# Fitting a helical minibinder to the active-site face of thioredoxin

The active-site face of thioredoxin poses a mixed chemical problem: an exposed tryptophan and other nonpolar groups lie among loop backbone and charged side chains. A binder has to cover this surface while compensating any polar groups it takes away from water.

The target is a thioredoxin from Pseudomonadota: MITNLTQENFNSQVAKAPGTHVIRFWASWCKPCTMAQPIFMKVAQAMQAEAHFAEVNIDTQPDLARRFGIRSIPTVVVAKDGEAVDGSMGVVDQGTLKALVKRHLD

The starting binder has 88 residues: MTLIEELDEIERSGLPASEALRRLVALAREYAAAYRAAGGKGLGDFAEMVSLSEPYYGEYDPEDWRKVRDYFIREHDEDRAELARRAQ

The predicted pose of the binder on its target:
């Protein structure tokens, strides 16, 4: 349901995969990221038929964080064709996250 | 005083998590400024990311503190090693 992205699988899972991809960026030392995880999981569960949900650990994947210009965490990026089209910084509620994703379906 | 000794002093101070984390960020910014001329940059990004979490500092427990502390030490050691290589 939620794909763990690395440099090795990013192209096949996101950049060359069709559709809307919703990617959270996090780190284990980031307490707000841990607090945001259940909200992301709920949105992913509710919308898995409509969008692809994934995560990037910035500790182990610094090149992916750089690719998306990540300067703060938690951050959610909405991507199409491997390029960011929208995003949200900080902890946001389930409704806000759903609205963000819905703006970029179709 | 070494980075580890400075962090241990903060940890032993009995301060609330919010104050301990503010002191950690200040310390990280100090070291980041010292290493910037030598090409170090991971520590500055880390410090800013932790500082942006300030509204949540009250939620950090001792294990959360240790994760932040260990990452700071790791980033510091990487910047210091890069400085040593450039001095060659």
């Amino acid at each position: 349901m939620i794909t763990n992205l690395t440099q090795e699988n990013f192209n096949s899972q996101v950049a060359k995969a069709p559709g809307t991809h919703v990617i959270r960026f996090w780190a284990s030392w980031c307490k707000p990221c841990t607090m945001a995880q259940p909200i992301f999981m709920k949105v992913a569960q509710a919308m898995q038929a409509e969008a692809h949900f994934a995560e990037v650990n910035i500790d182990t994947q610094p090149d992916l964080a750089r690719r998306f210009g990540i300067r703060s965490i938690p951050t959610v990026v909405v991507a199409k064709d491997g390029e960011a089209v929208d995003g949200s910084m900080g902890v946001v509620d389930q409704g806000t996250l759903k609205a963000l994703v819905k703006r970029h379906l179709d | 005083m070494t980075l580890i000794e400075e962090l241990d002093e903060i940890e032993r101070s009995g301060l609330p998590a919010s104050e301990a984390l503010r002191r950690l960020v200040a310390l990280a910014r100090e070291y980041a400024a010292a290493y910037r001329a030598a090409g170090g940059k991971g520590l500055g990004d880390f410090a800013e990311m932790v500082s942006l979490s300030e509204p949540y500092y009250g939620e950090y427990d001792p294990e959360d503190w240790r994760k932040v502390r260990d990452y700071f030490i790791r980033e510091h050691d990487e910047d210091r090693a890069e400085l040593a290589r450039r001095a060659q």

All structures and binding effects here are computed, not measured. Each variant is compared with its parent, the best design so far. Residues belong to the binder unless labelled as the target's.

## F46Y+E59L+R74W

F46Y+E59L+R74W is predicted to bind far worse. In the parent, F46 and E59 on helix 3 contact target W29 and target K31 and M35, respectively, while R74 on helix 4 grazes target D59. The variant cannot be placed reliably, so its contacts offer no explanation.

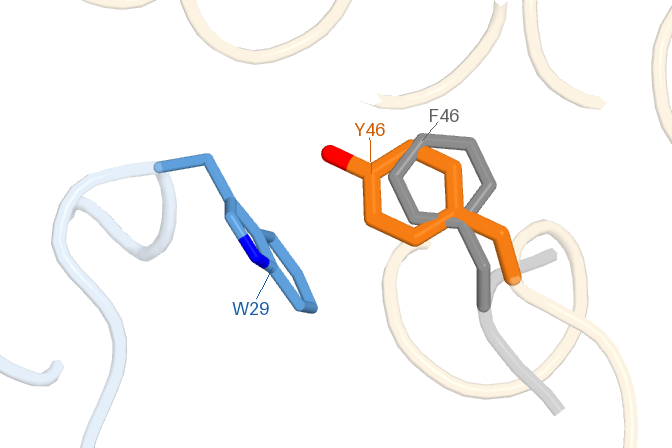
F46Y overlaid on the parent's pose, with the old side chain gray, the new one orange and target W29 blue. Throughout, dashed lines are the polar contacts of just the one model drawn; a bond that most other predictions lack is treated as absent in the text.

## M49H+E59M

M49H+E59M is expected to reduce affinity. M49 on helix 3 lies against target W29, I58, R71, S72 and I73. Polar histidine may suit this largely nonpolar patch poorly, but the variant's binding mode is uncertain and E59M could also contribute.

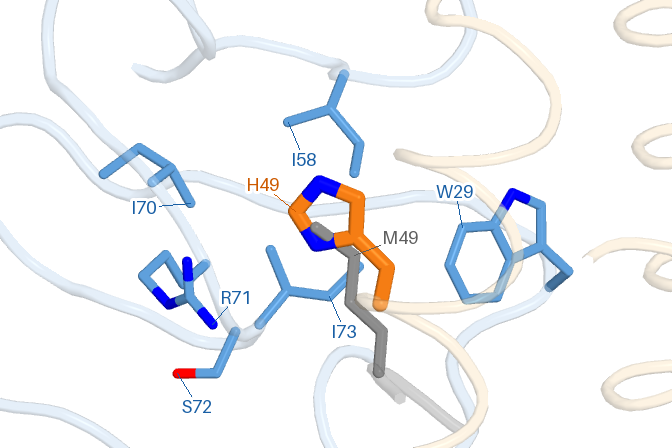
M49H among target W29, I58 and I70 through I73.

## F46L+E59A

With F46L+E59A, predicted binding is worse. Both side chains shrink, which could leave target W29, K31 and M35 less covered, though there is no dependable model of the complex to check.

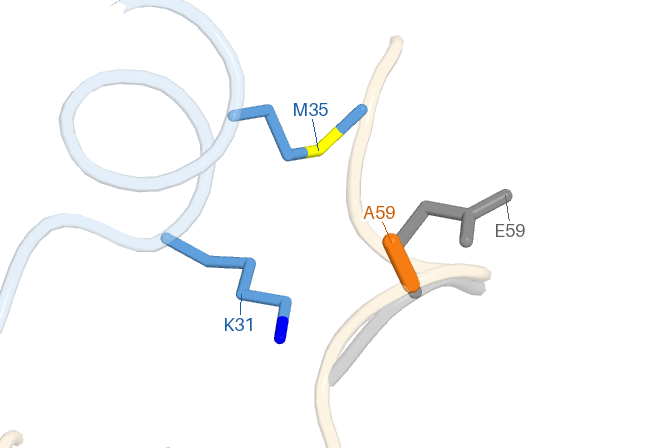
E59A beside target K31 and M35, overlaid on the parent's pose.

## F46M+D64E+Y71M

F46M+D64E+Y71M is expected to reduce affinity sharply. It removes two aromatic neighbours of target W29 and lengthens the helix 4 acid that pairs with target K31. Either could hurt, but the new geometry is unresolved.

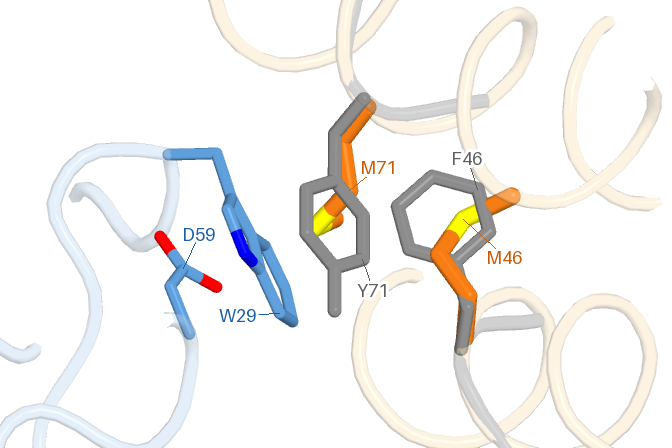
Y71M and F46M with target W29 and D59, overlaid on the parent's pose.

## Y56H+D64H

Y56H+D64H is predicted to bind much worse. Y56 on helix 3 covers target P32, M35 and V91 in the parent. No clear docking emerges for the variant, but a mostly neutral histidine is probably a poor replacement for D64 in its salt bridge with target K31.

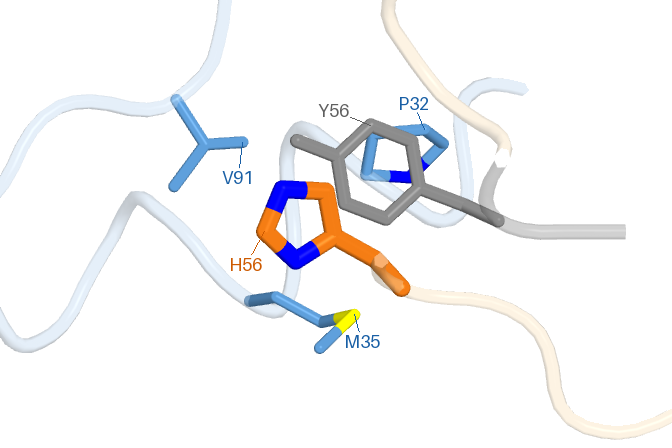
Y56H with target P32, M35 and V91.

## F46Y+Y56E

Predicted affinity falls steeply with F46Y+Y56E. Putting a carboxylate on the nonpolar patch under Y56 could be costly, as could adding a hydroxyl near target W29. Without a trustworthy pose, both remain guesses.

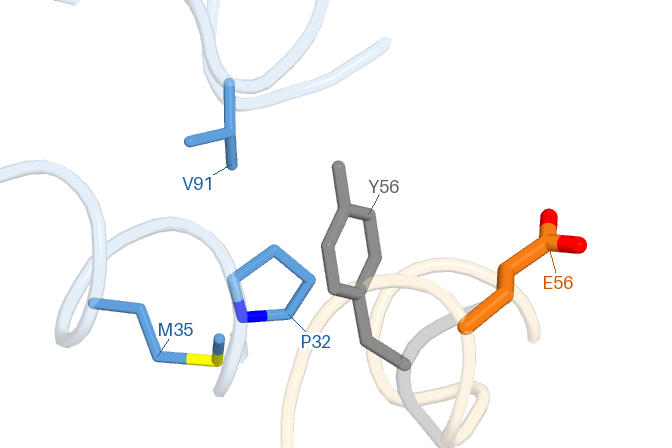
Y56E near target P32, M35 and V91, overlaid on the parent's pose.

## S53T+E59P+Y71R

S53T+E59P+Y71R is predicted to bind far worse. In the parent, S53 on helix 3 touches target P32, and Y71 meets target W29 and D59. Proline may distort the end of helix 3 and arginine gives up an aromatic contact, although the variant's placement is too uncertain to tell what matters.

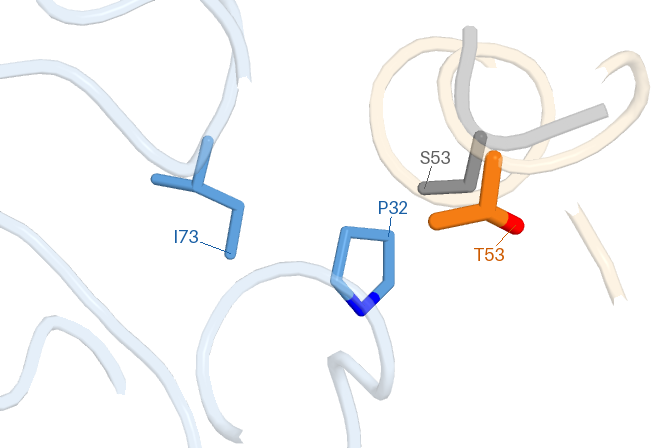
S53T near target P32 and I73, overlaid on the parent's pose.

## M49I+L52S+S53N

M49I+L52S+S53N is expected to enhance affinity and becomes the parent. I49 keeps most of methionine's contacts, adds target I70 and forms a backbone-to-backbone hydrogen bond with target R71. Where L52 only brushed the target, S52 rests against target S72. Both S52 and N53 hydrogen-bond to the backbone of target I73, and N53 touches target C30 as well as P32.

Short polar side chains plausibly suit this loop because they can satisfy its exposed backbone. However, the changes arrive together and the whole binder shifts: D45 and E48 reach target R71, while F46 leaves target W29 and Y56 leaves target V91.

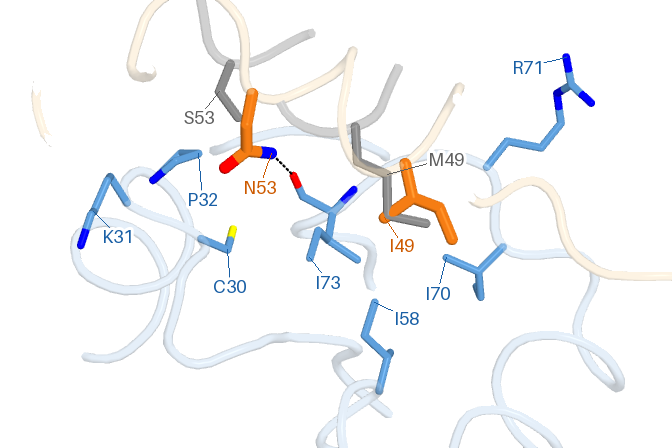
M49I and S53N with target C30, P32, I58, I70, R71 and I73.

## L43H+Y60E

L43H+Y60E is predicted to bind much worse. H43 makes fuller contact with target R66 than leucine did, but E60 has no stable partner. The loop residue Y60 lay against target W29 and K31 and hydrogen-bonded to that tryptophan's backbone, so its loss is the likelier cause.

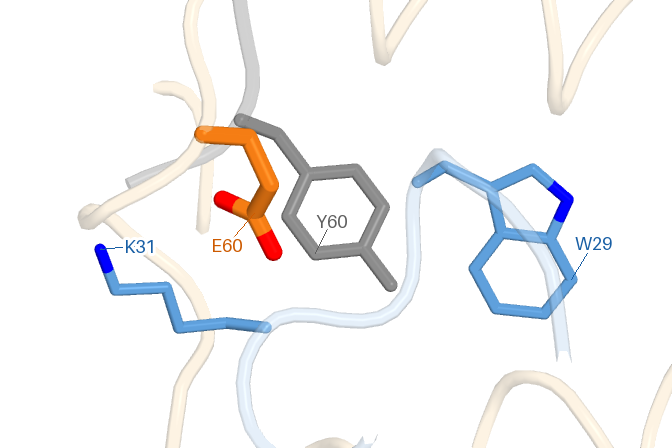
Y60E with target W29 and K31.

## G42N+E78R

G42N+E78R is predicted to bind better, and both changes carry forward. N42 on helix 3 hydrogen-bonds to target R66, where glycine had no lasting contact. On helix 4, E78 only skimmed target R66, whereas R78 touches target P62 and forms a salt bridge with target D63.

These additions apparently outweigh the positive charge placed near target R66, along with the loss of E75's salt bridge to that residue and of the I49 backbone hydrogen bond.

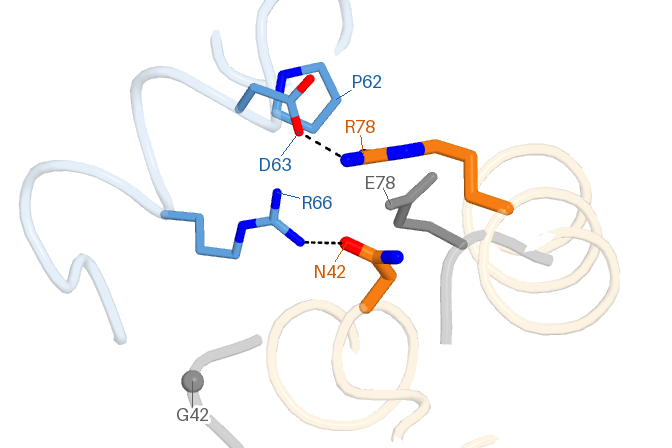
E78R and G42N with target P62, D63 and R66.

## L7I+S52L+Y71R

L7I+S52L+Y71R is expected to reduce affinity greatly. Position 7 on helix 1 makes no steady contact either way. L52 cannot supply serine's hydrogen bond to target I73, and the binder's new R71 trades packing against target W29 and I58 for a salt bridge with target D59 and a hydrogen bond to the target I58 backbone. The new polar contacts seem insufficient to repay the losses.

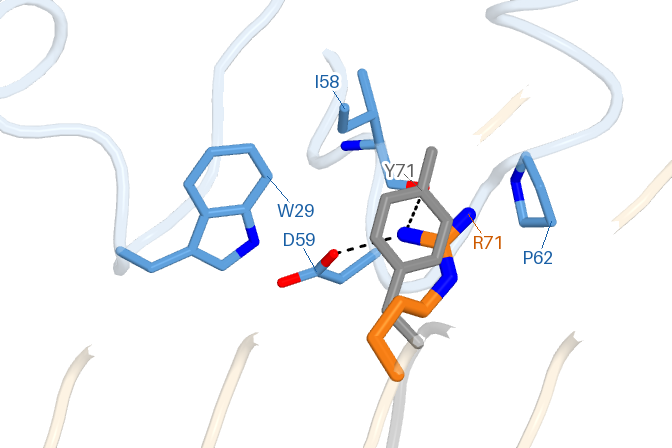
Y71R with target W29, I58, D59 and P62.

## S52D+Y60F+E75M

For S52D+Y60F+E75M, the prediction is weaker binding. D52 and F60 retain their packing partners but lose the hydrogen bonds to the backbone of target I73 and W29, respectively. M75 on helix 4 gains contact with target P62, which suggests that the missing hydroxyls matter more than this extra packing.

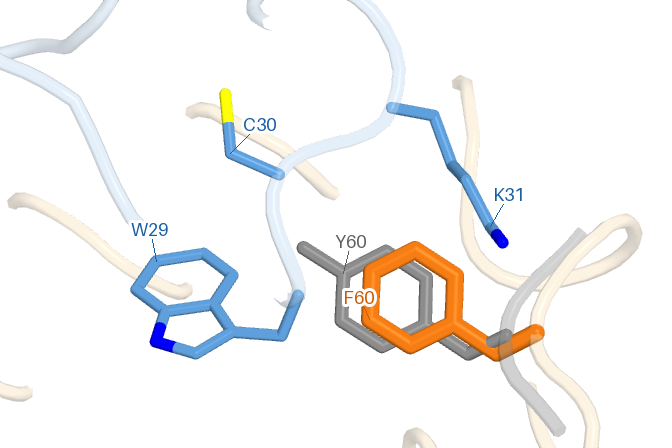
Y60F with target W29, C30 and K31.

## D45N+R74W+E75R

D45N+R74W+E75R is predicted to bind far worse. N45 gains a hydrogen bond to the backbone of target I70, while W74 swaps arginine's hydrogen bond to the target D59 backbone for packing against target D59 and P62. R75 stays marginal. Elsewhere, N42 loses target R66 and N53 loses target W29 and C30, so the cost may be spread across the interface.

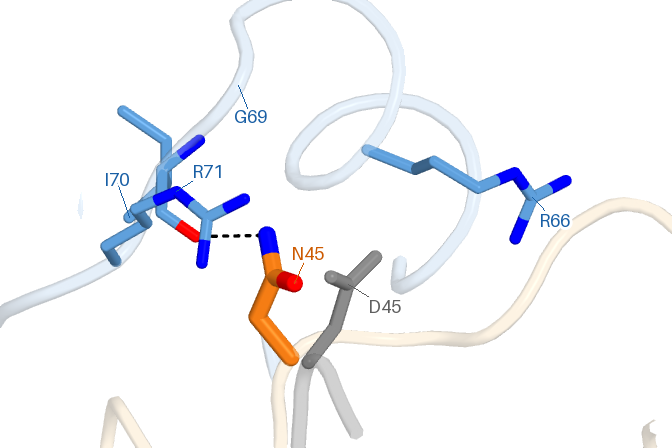
D45N with target R66, G69, I70 and R71.

## D64P+E75Y

D64P+E75Y is expected to reduce affinity substantially. The parent's D64 touches target W29 and pairs with target K31, whereas E75 hardly reaches target P62. Proline removes the charge and may alter helix 4, but no reliable complex is available to confirm this.

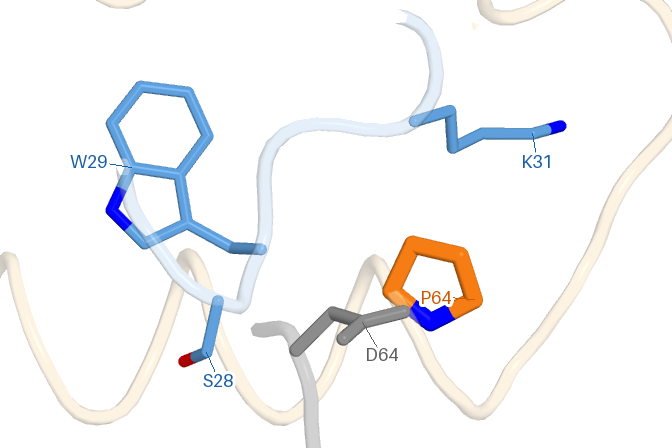
D64P with target S28, W29 and K31.

## Y56F+E59R+R74K

Y56F+E59R+R74K gives much worse predicted binding. F56 still meets target K31 and P32, and K74 keeps the hydrogen bond to the target D59 backbone. R59 largely withdraws from target K31, perhaps through charge repulsion, and E48 loses target R71. These modest differences do not fully explain so large a drop.

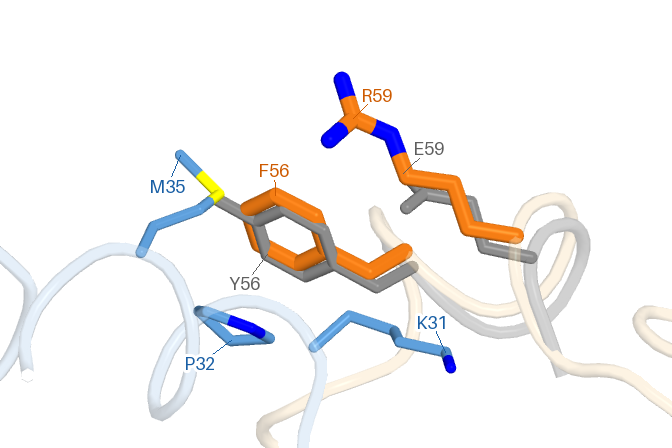
Y56F and E59R with target K31, P32 and M35.

## G40L+Y71I

G40L+Y71I is expected to enhance affinity, making this the new parent. Loop position 40 has no steady target contact before or after. I71 touches target D59 instead of target W29 and I58, and R78 leaves target P62. The contacts do not explain the gain, which might arise within the binder's own fold.

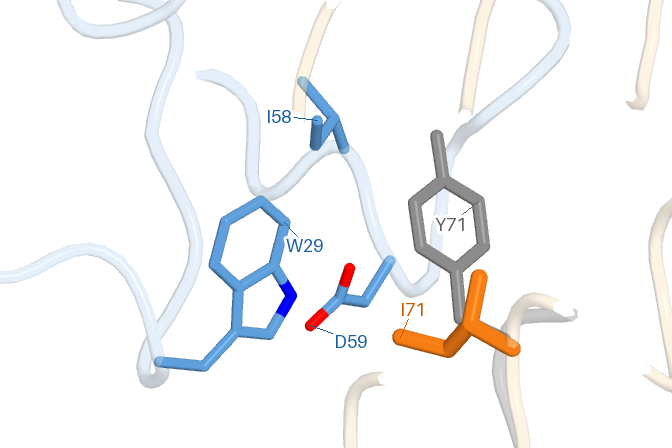
Y71I with target W29, I58 and D59.

## I49S+E59Y

I49S+E59Y is predicted to bind far worse. Serine is probably too small and polar to replace I49 against target W29, I58, I70, R71 and I73, and E59Y also removes an acid beside target K31. The variant has no well-defined binding mode.

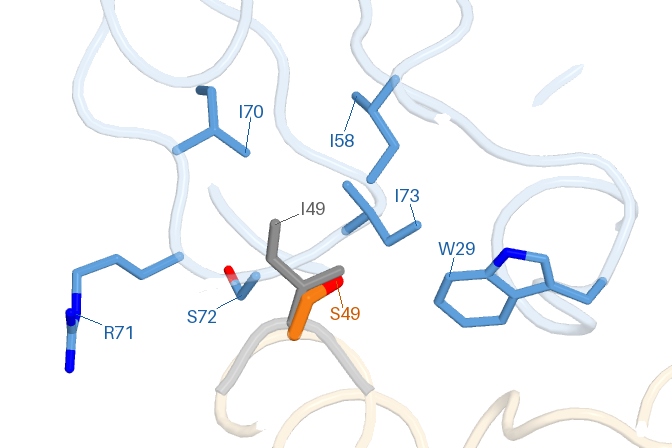
I49S among target W29, I58 and I70 through I73, overlaid on the parent's pose.

## I49S+N53A

With I49S+N53A, expected affinity drops sharply. Besides shrinking position 49, the variant removes the amide that hydrogen-bonds to target I73. Its placement is again uncertain. Two large losses sharing I49S point toward a need for nonpolar bulk there, though neither isolates it.

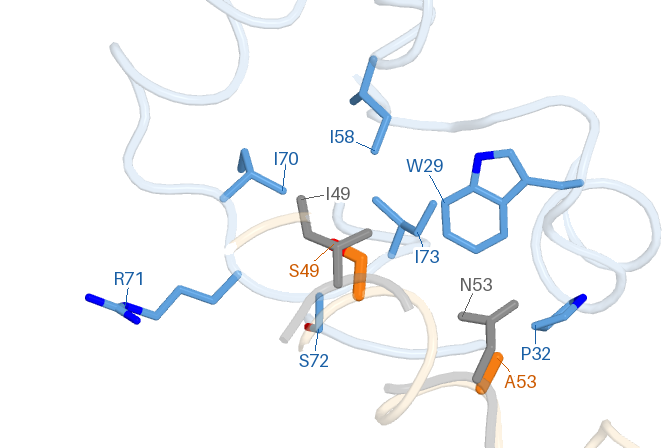
I49S and N53A with target W29, P32, I58 and I70 through I73.

## The resulting design

The best design carries G40L+G42N+M49I+L52S+S53N+Y71I+E78R and is predicted to bind far better than the start, with a confidently modelled interface.

Its sequence is: MTLIEELDEIERSGLPASEALRRLVALAREYAAAYRAAGLKNLGDFAEIVSSNEPYYGEYDPEDWRKVRDIFIREHDRDRAELARRAQ

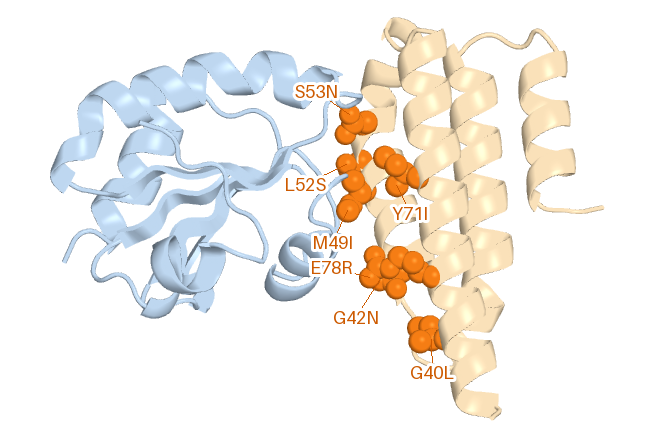
The final complex, with the target pale blue, the binder pale orange and side chains that differ from the start as orange spheres.

## What this target wants

Every variant combines changes, so preferences at single positions are inferences. The predictions favor a nonpolar centre, with I49 against target W29, I58, I70 and I73, and V50 and V68 also covering that tryptophan. Around it, they favor side chains that hydrogen-bond to backbone: small, polar S52 and N53 for target I73, and Y60, with both ring and hydroxyl, for target W29.

At the rim, the favored design matches charges. E59 and D64 meet target K31, D45 pairs with target R66 and R71, and R78 pairs with target D63. N42 adds a hydrogen bond to target R66, Y56 covers target P32, and I71 and R74 contact target D59.

The predictions disfavor variants that put a polar residue at 49, remove the hydroxyl at 52 or 60, replace the acids facing target K31, or bring proline into the contacting helices. They also argue against accepting a new salt bridge or extra packing at the price of the central hydrogen bonds to the target's backbone.